Biochemist: What is the target, and what are we starting from?

Structural biologist: It is a bacterial KOW domain-containing protein, possibly just one domain of it, and the binder is a nanobody. Every structure and outcome here is predicted by a model, not measured.

Biochemist: Here is the target sequence: MAPGALADSEVEDVLRRVDAAAVEPRPKLVFAVGQKVKIVDGPFRDFTGTVEEFNPERSRVKVSLSIFGRPVPVVLEPVQLEAA

And the starting nanobody: QVQLVESGGGLAQAGGSLRLSCAASGRTSSIVLYAWFRQPPGKEREFVAAGFRSGDGTYYADSVKGRFTISRDNAKNTVYLQMNSLKPEDTAVYYCAAAARKVGSPTEYESYWGQGTQVTVSS

A model of the two together, with the target as the first chain:
Amino acid sequence: MAPGALADSEVEDVLRRVDAAAVEPRPKLVFAVGQKVKIVDGPFRDFTGTVEEFNPERSRVKVSLSIFGRPVPVVLEPVQLEAA
Amino acid sequence: QVQLVESGGGLAQAGGSLRLSCAASGRTSSIVLYAWFRQPPGKEREFVAAGFRSGDGTYYADSVKGRFTISRDNAKNTVYLQMNSLKPEDTAVYYCAAAARKVGSPTEYESYWGQGTQVTVSS
């Protein structure tokens, strides 16, 4: 098979990659109250904390940072968090 | 590795102002976040304000928003708390705190605390 010819599987692979890139990793994330999380984006990156409230309708997660051993309440978006 | 020393506490009248200072020494370049906490009489220590050493953001407890301002002077390794419109319920020991990155561990933090400074607001 000559290298310059495109097979249907190569076209499907390109479309699948485009479709995968077009499917945004949007926050379908669910966080439970009391869940430990790590912040992966924003100025609190690399801090950890505990979920105090989760409002998926407003894309808001209230997180109590644990770094001082006392609650430091911050409001973040689900995409800034991952399960710790 | 980091030492914090508060100053500027004292007596104030309701409606008055005070400015607290917190001088940091030691491995101050490892500090990423400064904070102020307070412990009212007979209560647990509670969050007041936090600010990044970088200047990227500040955060306040609802009870002090609009009245207190955290700031820093990185050249002096000093963080400040400007307290305006003071109320008797602001009476507390105020503590400076800092979060610093651990040596050899870029994702881990240690917390450091000052000794506290008393603020008393009379009506």

Where is the site?

Structural biologist: It spans the target's Gly42 to Phe47 and much of Ser66 to Leu76, mostly strand, with Pro43, Phe44 and Phe68 among the loop residues. Numbering runs sequentially along each chain, without an antibody scheme. Each round is compared with the incumbent, the best design so far.

Biochemist: We begin with Val32Leu, in CDR1. What does the valine touch?

Structural biologist: We can't say, because the starting nanobody has no reliable placement on the target. The edit ranks about the same. The slightly longer side chain leaves the placement unresolved, and the start remains the incumbent.

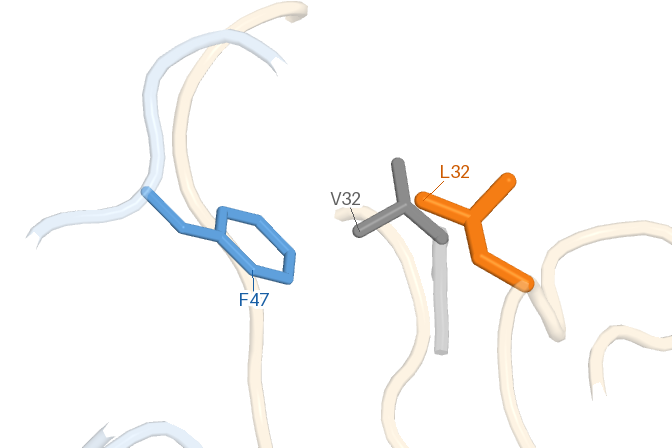
Val32Leu beside target Phe47, with the old side chain gray, the new one orange and target residues blue. Throughout, dashed lines are the polar contacts of just the one model drawn; the text counts only contacts that most of the models share.

Biochemist: What about Gly57Ser, in CDR2?

Structural biologist: The glycine has no assignable partners either. No real change is expected. Adding a small polar side chain yields no trustworthy pose, so the edit is dropped.

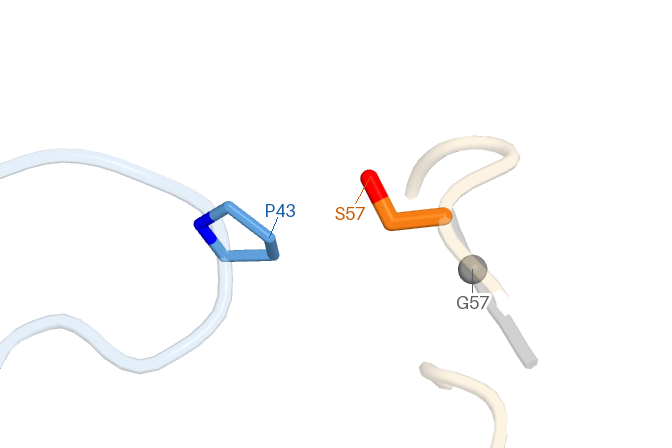
Gly57Ser beside target Pro43.

Biochemist: And Phe52Val, in the same loop?

Structural biologist: Again, the old residue's contacts are unknown. This edit ranks better and becomes the incumbent. A credible pose appears, with binder Val52 against target Pro43 and Phe44. The large ring may have kept CDR2 from settling against that loop.

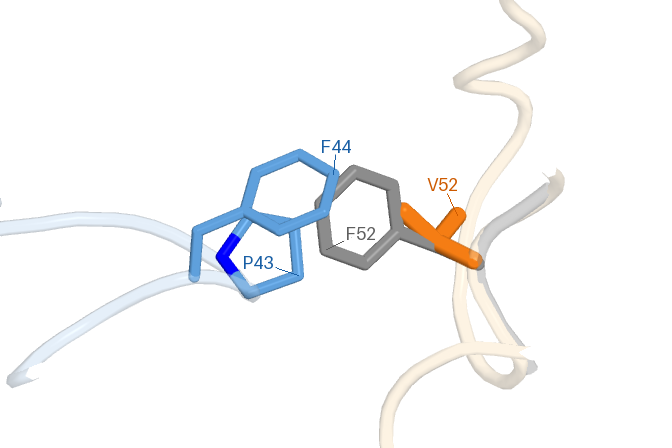
Phe52Val with target Pro43 and Phe44, the old binder overlaid on the new pose.

Biochemist: How does Val52Ser + Ser111Tyr fare?

Structural biologist: Binder Val52 rests on target Pro43 and Phe44, and Ser111, in CDR3, on target Phe68. The pair is expected to help greatly, and both edits carry forward. Ser52 keeps only Pro43, while Tyr111 reaches target Ile67 as well as Phe68.

The pose also shifts. Binder Leu33 gains target Pro43 and Phe47, and binder Arg45 nears the like-charged target Arg70. Binder Phe47, Ala99 and Thr107 leave target Pro73, Ile67 and Asp46, respectively. A ring plausibly covers the hydrophobic patch better than serine, but neither edit can take the credit alone.

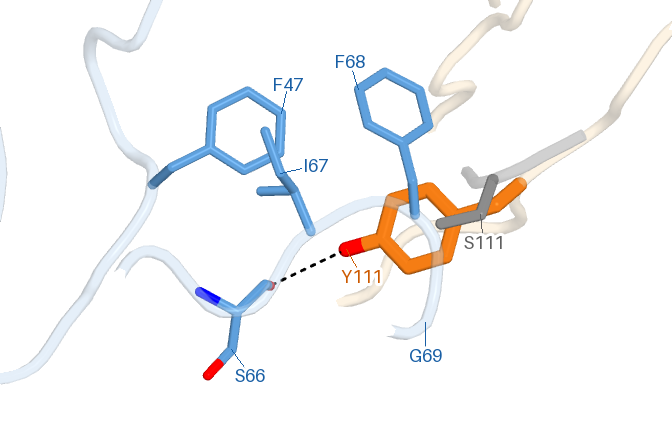
Ser111Tyr among target Phe47, Ser66, Ile67, Phe68 and Gly69.

Biochemist: What happens with Gly51Val?

Structural biologist: This CDR2 glycine only grazes target Pro43. Valine ranks better and joins the incumbent. It has no consistent contact with the target, so the contacts don't explain the gain. It might restrict a flexible backbone or fill space within the nanobody.

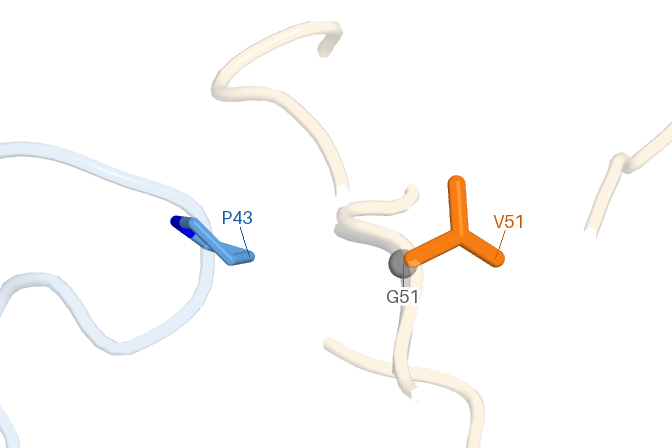
Gly51Val near target Pro43.

Biochemist: And Tyr59Leu, also in CDR2?

Structural biologist: The tyrosine lies against target Phe44 and Val74 and hydrogen-bonds to the backbone of target Val75. Leucine ranks far worse, and the incumbent stays. The nanobody can no longer be placed reliably. Leucine is hydrophobic but has neither the flat ring nor the hydroxyl, and both may matter along this strand.

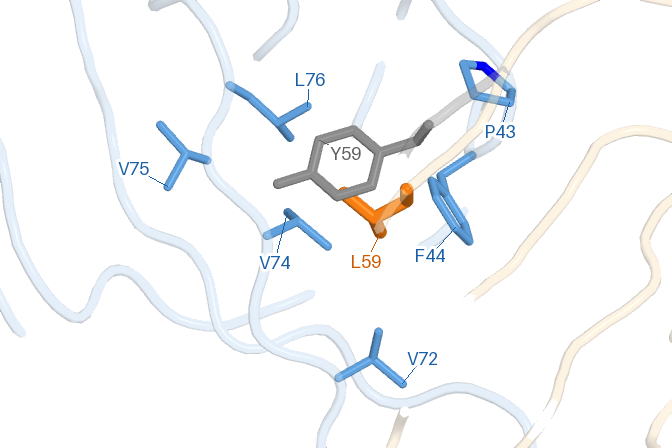
Tyr59Leu with target Pro43, Phe44, Val72, Val74, Val75 and Leu76.

Biochemist: What does Ala99Val do in CDR3?

Structural biologist: The alanine sits against target Phe47 and Phe68. The edit is expected to hurt badly and is dropped. Valine still touches both rings, but binder Val32 loses target Phe47, and binder Asp56 loses its salt bridge to target Arg45. The branched side chain probably props the surfaces apart.

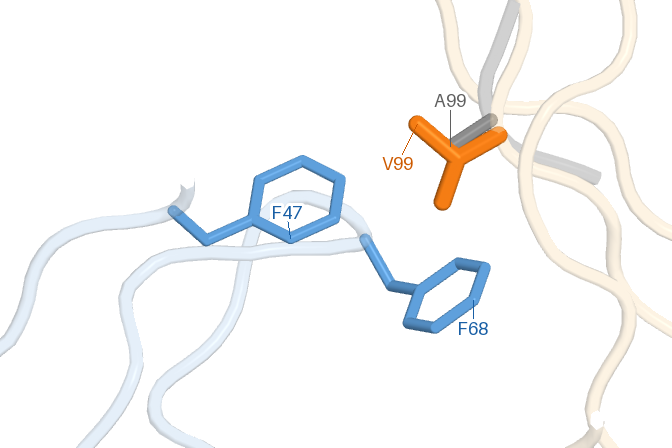
Ala99Val with target Phe47 and Phe68.

Biochemist: How about Tyr111Leu?

Structural biologist: The binder's tyrosine covers target Ile67 and Phe68. With leucine the design ranks far worse, so tyrosine stays. Only the Phe68 contact survives at this position. Binder Phe37 and Arg45 also come away from target Arg70, and the Asp56 salt bridge goes. Leucine seems to lack the reach to hold this edge of the interface.

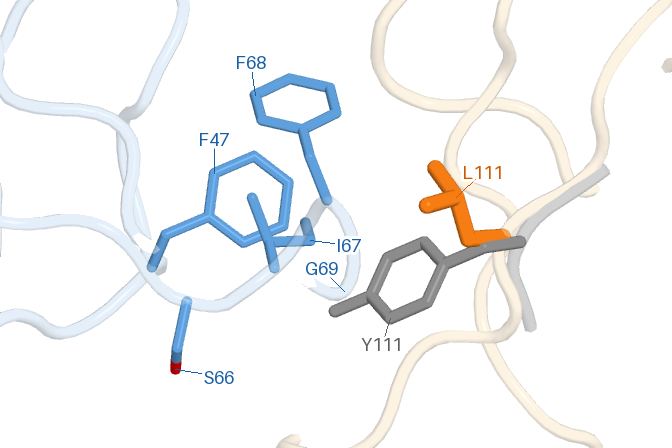
Tyr111Leu among target Phe47, Ser66, Ile67, Phe68 and Gly69.

Biochemist: What about Leu33Arg, in CDR1?

Structural biologist: That leucine nestles among target Pro43, Phe44, Phe47 and Phe68. Arginine is expected to hurt severely and is not kept. No dependable pose remains, probably because a long, charged side chain is costly to bury in such a hydrophobic cluster.

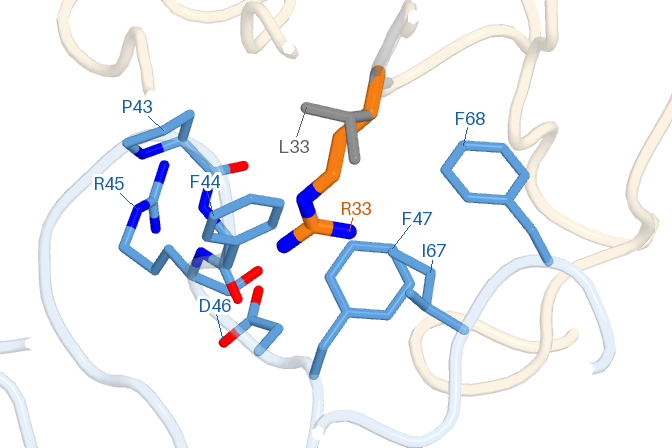
Leu33Arg overlaid on the earlier pose, with target Pro43, Phe44, Arg45, Asp46, Phe47, Ile67 and Phe68.

Biochemist: And Ala35Leu, in the same loop?

Structural biologist: The alanine meets target Phe68. This variant ranks far worse, leaving the incumbent in place. Leucine still touches Phe68, but binder Leu33 and Ala99 lose that ring, and binder Phe37 loses target Arg70. The added bulk appears to push Phe68 away from its other partners.

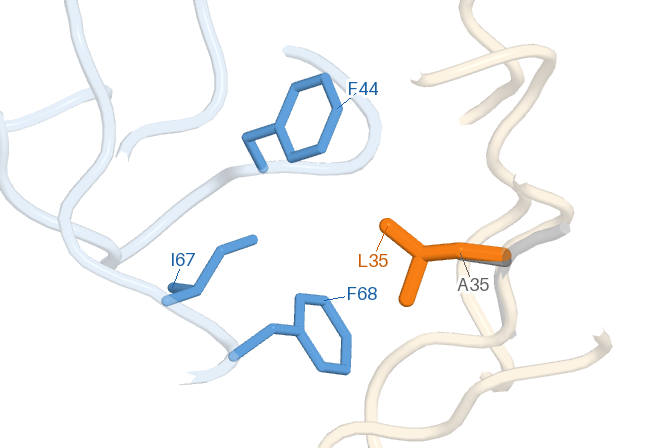
Ala35Leu with target Phe44, Ile67 and Phe68.

Biochemist: What comes of Val32Leu + Ala35Arg?

Structural biologist: In the incumbent, Val32 leans on target Phe47 and Ala35 on target Phe68. Together the edits rank far worse, and neither is kept. The pose becomes indeterminate. I suspect the arginine, since leucine already seems too large there. But Val32Leu was neutral only in a design without a settled pose, so it isn't cleared.

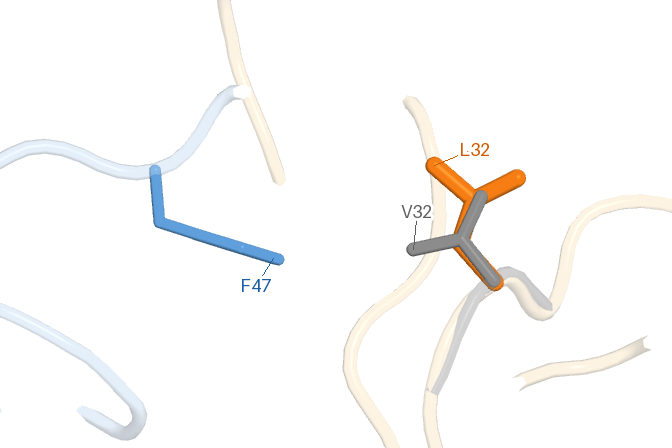
Val32Leu overlaid on the earlier pose, beside target Phe47.

Biochemist: And Tyr111Trp?

Structural biologist: This again replaces the ring over target Ile67 and Phe68. It is expected to hurt a great deal and is dropped. The model finds no convincing placement. Being aromatic is apparently not enough: tryptophan may be too wide for a space that suits tyrosine.

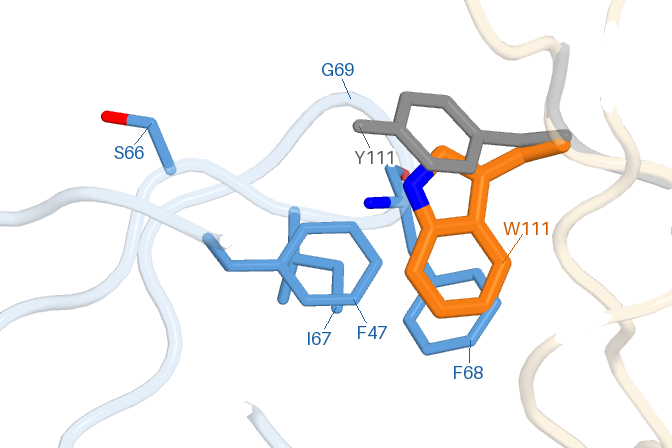
Tyr111Trp overlaid on the earlier pose, among target Phe47, Ser66, Ile67, Phe68 and Gly69.

Biochemist: How does Ser52Met do?

Structural biologist: The binder's serine lies against target Pro43. Methionine ranks far worse, so serine remains. The pose is uncertain, as it was with phenylalanine here, whereas designs with valine or serine can be placed. That suggests little room beside the target's loop.

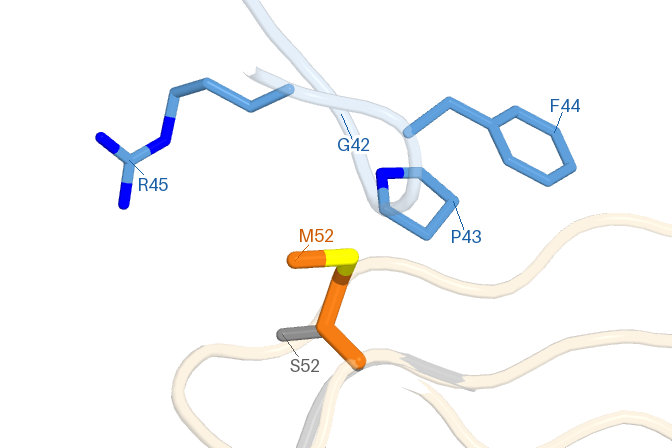
Ser52Met overlaid on the earlier pose, with target Gly42, Pro43, Phe44 and Arg45.

Biochemist: What about Tyr59Glu?

Structural biologist: The tyrosine contacts target Phe44 and Val74 and bonds to the Val75 backbone. Glutamate is expected to hurt heavily and is not adopted. It touches target Pro43, Phe44 and Leu76 and hydrogen-bonds to target Gln80. Binder Phe47 gains target Val74, Ala50 gains target Pro43, and Asp62 pairs with target Arg60.

Meanwhile, binder Val32, Leu33 and Phe37 lose target Phe47, Pro43 and Arg70, respectively. The new polar contacts apparently can't make up for the tyrosine's hold on the strand and the disturbed packing.

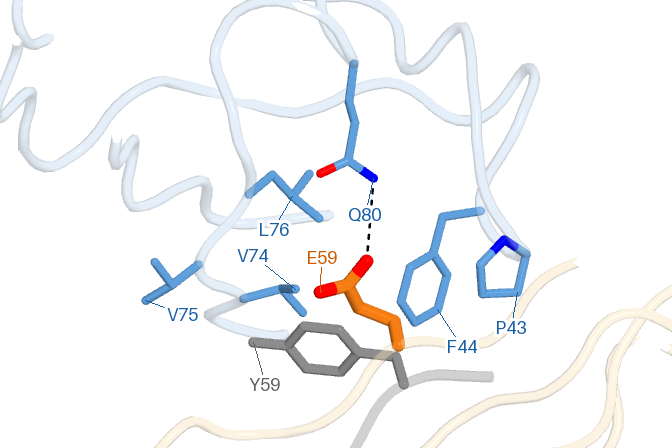
Tyr59Glu with target Pro43, Phe44, Val74, Val75, Leu76 and Gln80.

Biochemist: And Tyr109Leu, in CDR3?

Structural biologist: This tyrosine rests on target Phe47. The edit ranks far worse and is set aside. Leucine keeps that contact, though binder Asp56 loses its salt bridge to target Arg45. Ring-against-ring packing may steady the pose better, but the contacts only partly explain so large a drop.

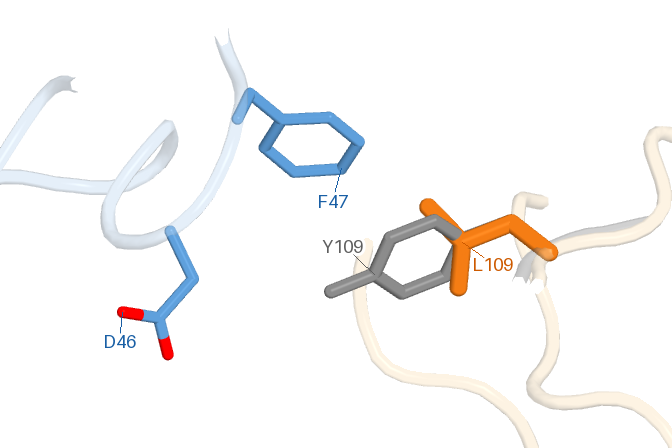
Tyr109Leu with target Asp46 and Phe47.

Biochemist: What is predicted for Ala99Pro + Tyr111Phe?

Structural biologist: Binder Ala99 touches target Phe47 and Phe68, and Tyr111 touches target Ile67 and Phe68. The combination is expected to hurt badly, so the incumbent holds. No reliable pose emerges. Proline could distort CDR3, or the missing hydroxyl could matter, and this round can't separate the two.

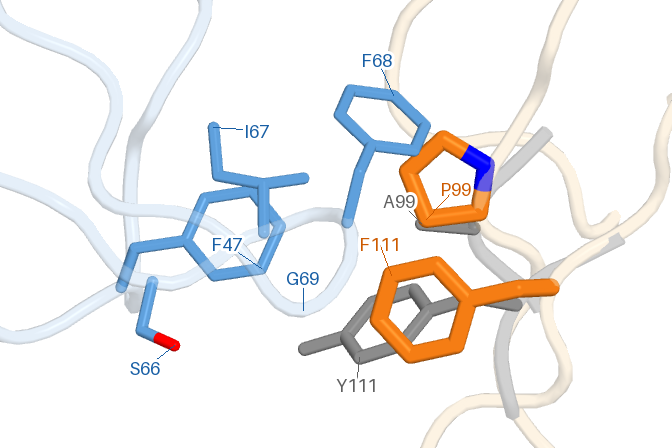
Tyr111Phe and Ala99Pro among target Phe47, Ser66, Ile67, Phe68 and Gly69.

Biochemist: How about Tyr59Val + Ala98Thr?

Structural biologist: Binder Tyr59 holds target Phe44, Val74 and the Val75 backbone, while Ala98, in CDR3, just brushes target Phe68. The pair ranks far worse and is dropped. Val59 meets target Pro43, Phe44 and Leu76 without the hydrogen bond, and Thr98 still only skims Phe68. Binder Val32 loses target Phe47, and the Asp56 salt bridge disappears. Removing the tyrosine is the likelier cause, given its other replacements, though threonine may contribute.

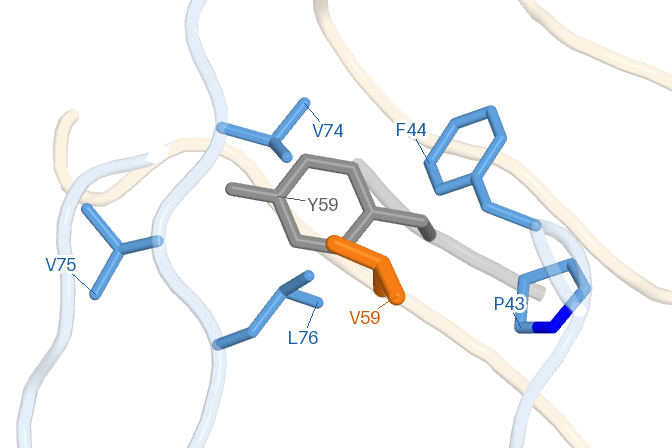
Tyr59Val with target Pro43, Phe44, Val74, Val75 and Leu76.

Biochemist: And Asp56Gly + Ala99Thr?

Structural biologist: Asp56, in CDR2, forms the salt bridge with target Arg45, and Ala99 meets target Phe47 and Phe68. These edits are expected to hurt greatly, and neither is kept. Gly56 merely grazes target Gly42 and Pro43, and Thr99 keeps only Phe47. Binder Val32 loses target Phe47, and binder Phe47 loses target Phe44. The missing charge pair and a branched residue in a tight spot could each be responsible.

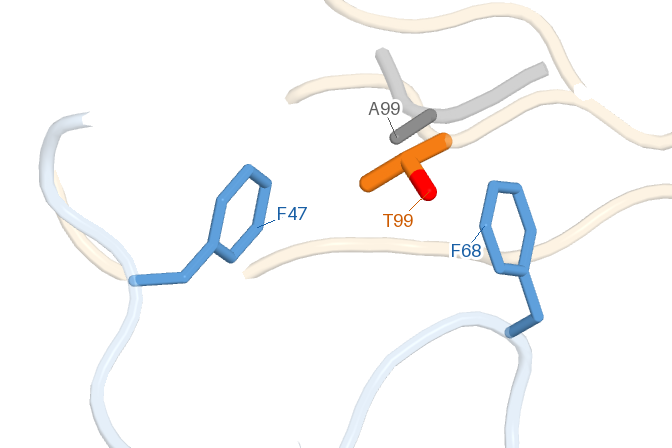
Ala99Thr with target Phe47 and Phe68.

Biochemist: Which design comes out best overall?

Structural biologist: The incumbent from round five, which differs from the start by Gly51Val + Phe52Ser + Ser111Tyr. It ranks far better than the start, and its predicted interface is confident.

Its sequence is: QVQLVESGGGLAQAGGSLRLSCAASGRTSSIVLYAWFRQPPGKEREFVAAVSRSGDGTYYADSVKGRFTISRDNAKNTVYLQMNSLKPEDTAVYYCAAAARKVGSPTEYEYYWGQGTQVTVSS

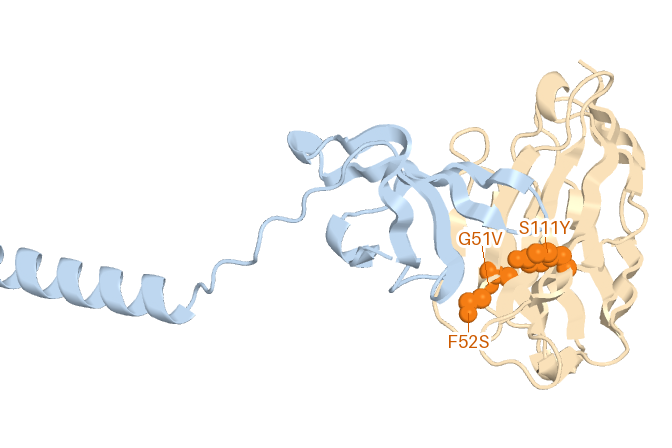
The whole final complex, with the target pale blue, the binder pale orange and side chains that differ from the start as orange spheres.

Biochemist: So what does this target want from a binder?

Structural biologist: The predictions favor a close hydrophobic fit around target Pro43, Phe44, Phe47 and Phe68. On the binder, that means Leu33 at the center, small alanines at 35 and 99, and a small residue at 52. They favor tyrosine at 59 for packing and a backbone hydrogen bond, at 109 against target Phe47, and at 111 across target Ile67 and Phe68.

Valine is preferred to glycine at binder position 51, apparently indirectly. Binder Asp56 pairs with target Arg45, a bridge missing from several poorer variants, though never edited alone. Framework residues Phe37, Phe47 and Trp113 add aromatic packing, but no edit tests them.

The predictions argue against charge in the hydrophobic center, extra bulk at binder positions 35, 52 and 99, leucine in place of those tyrosines, and tryptophan at 111.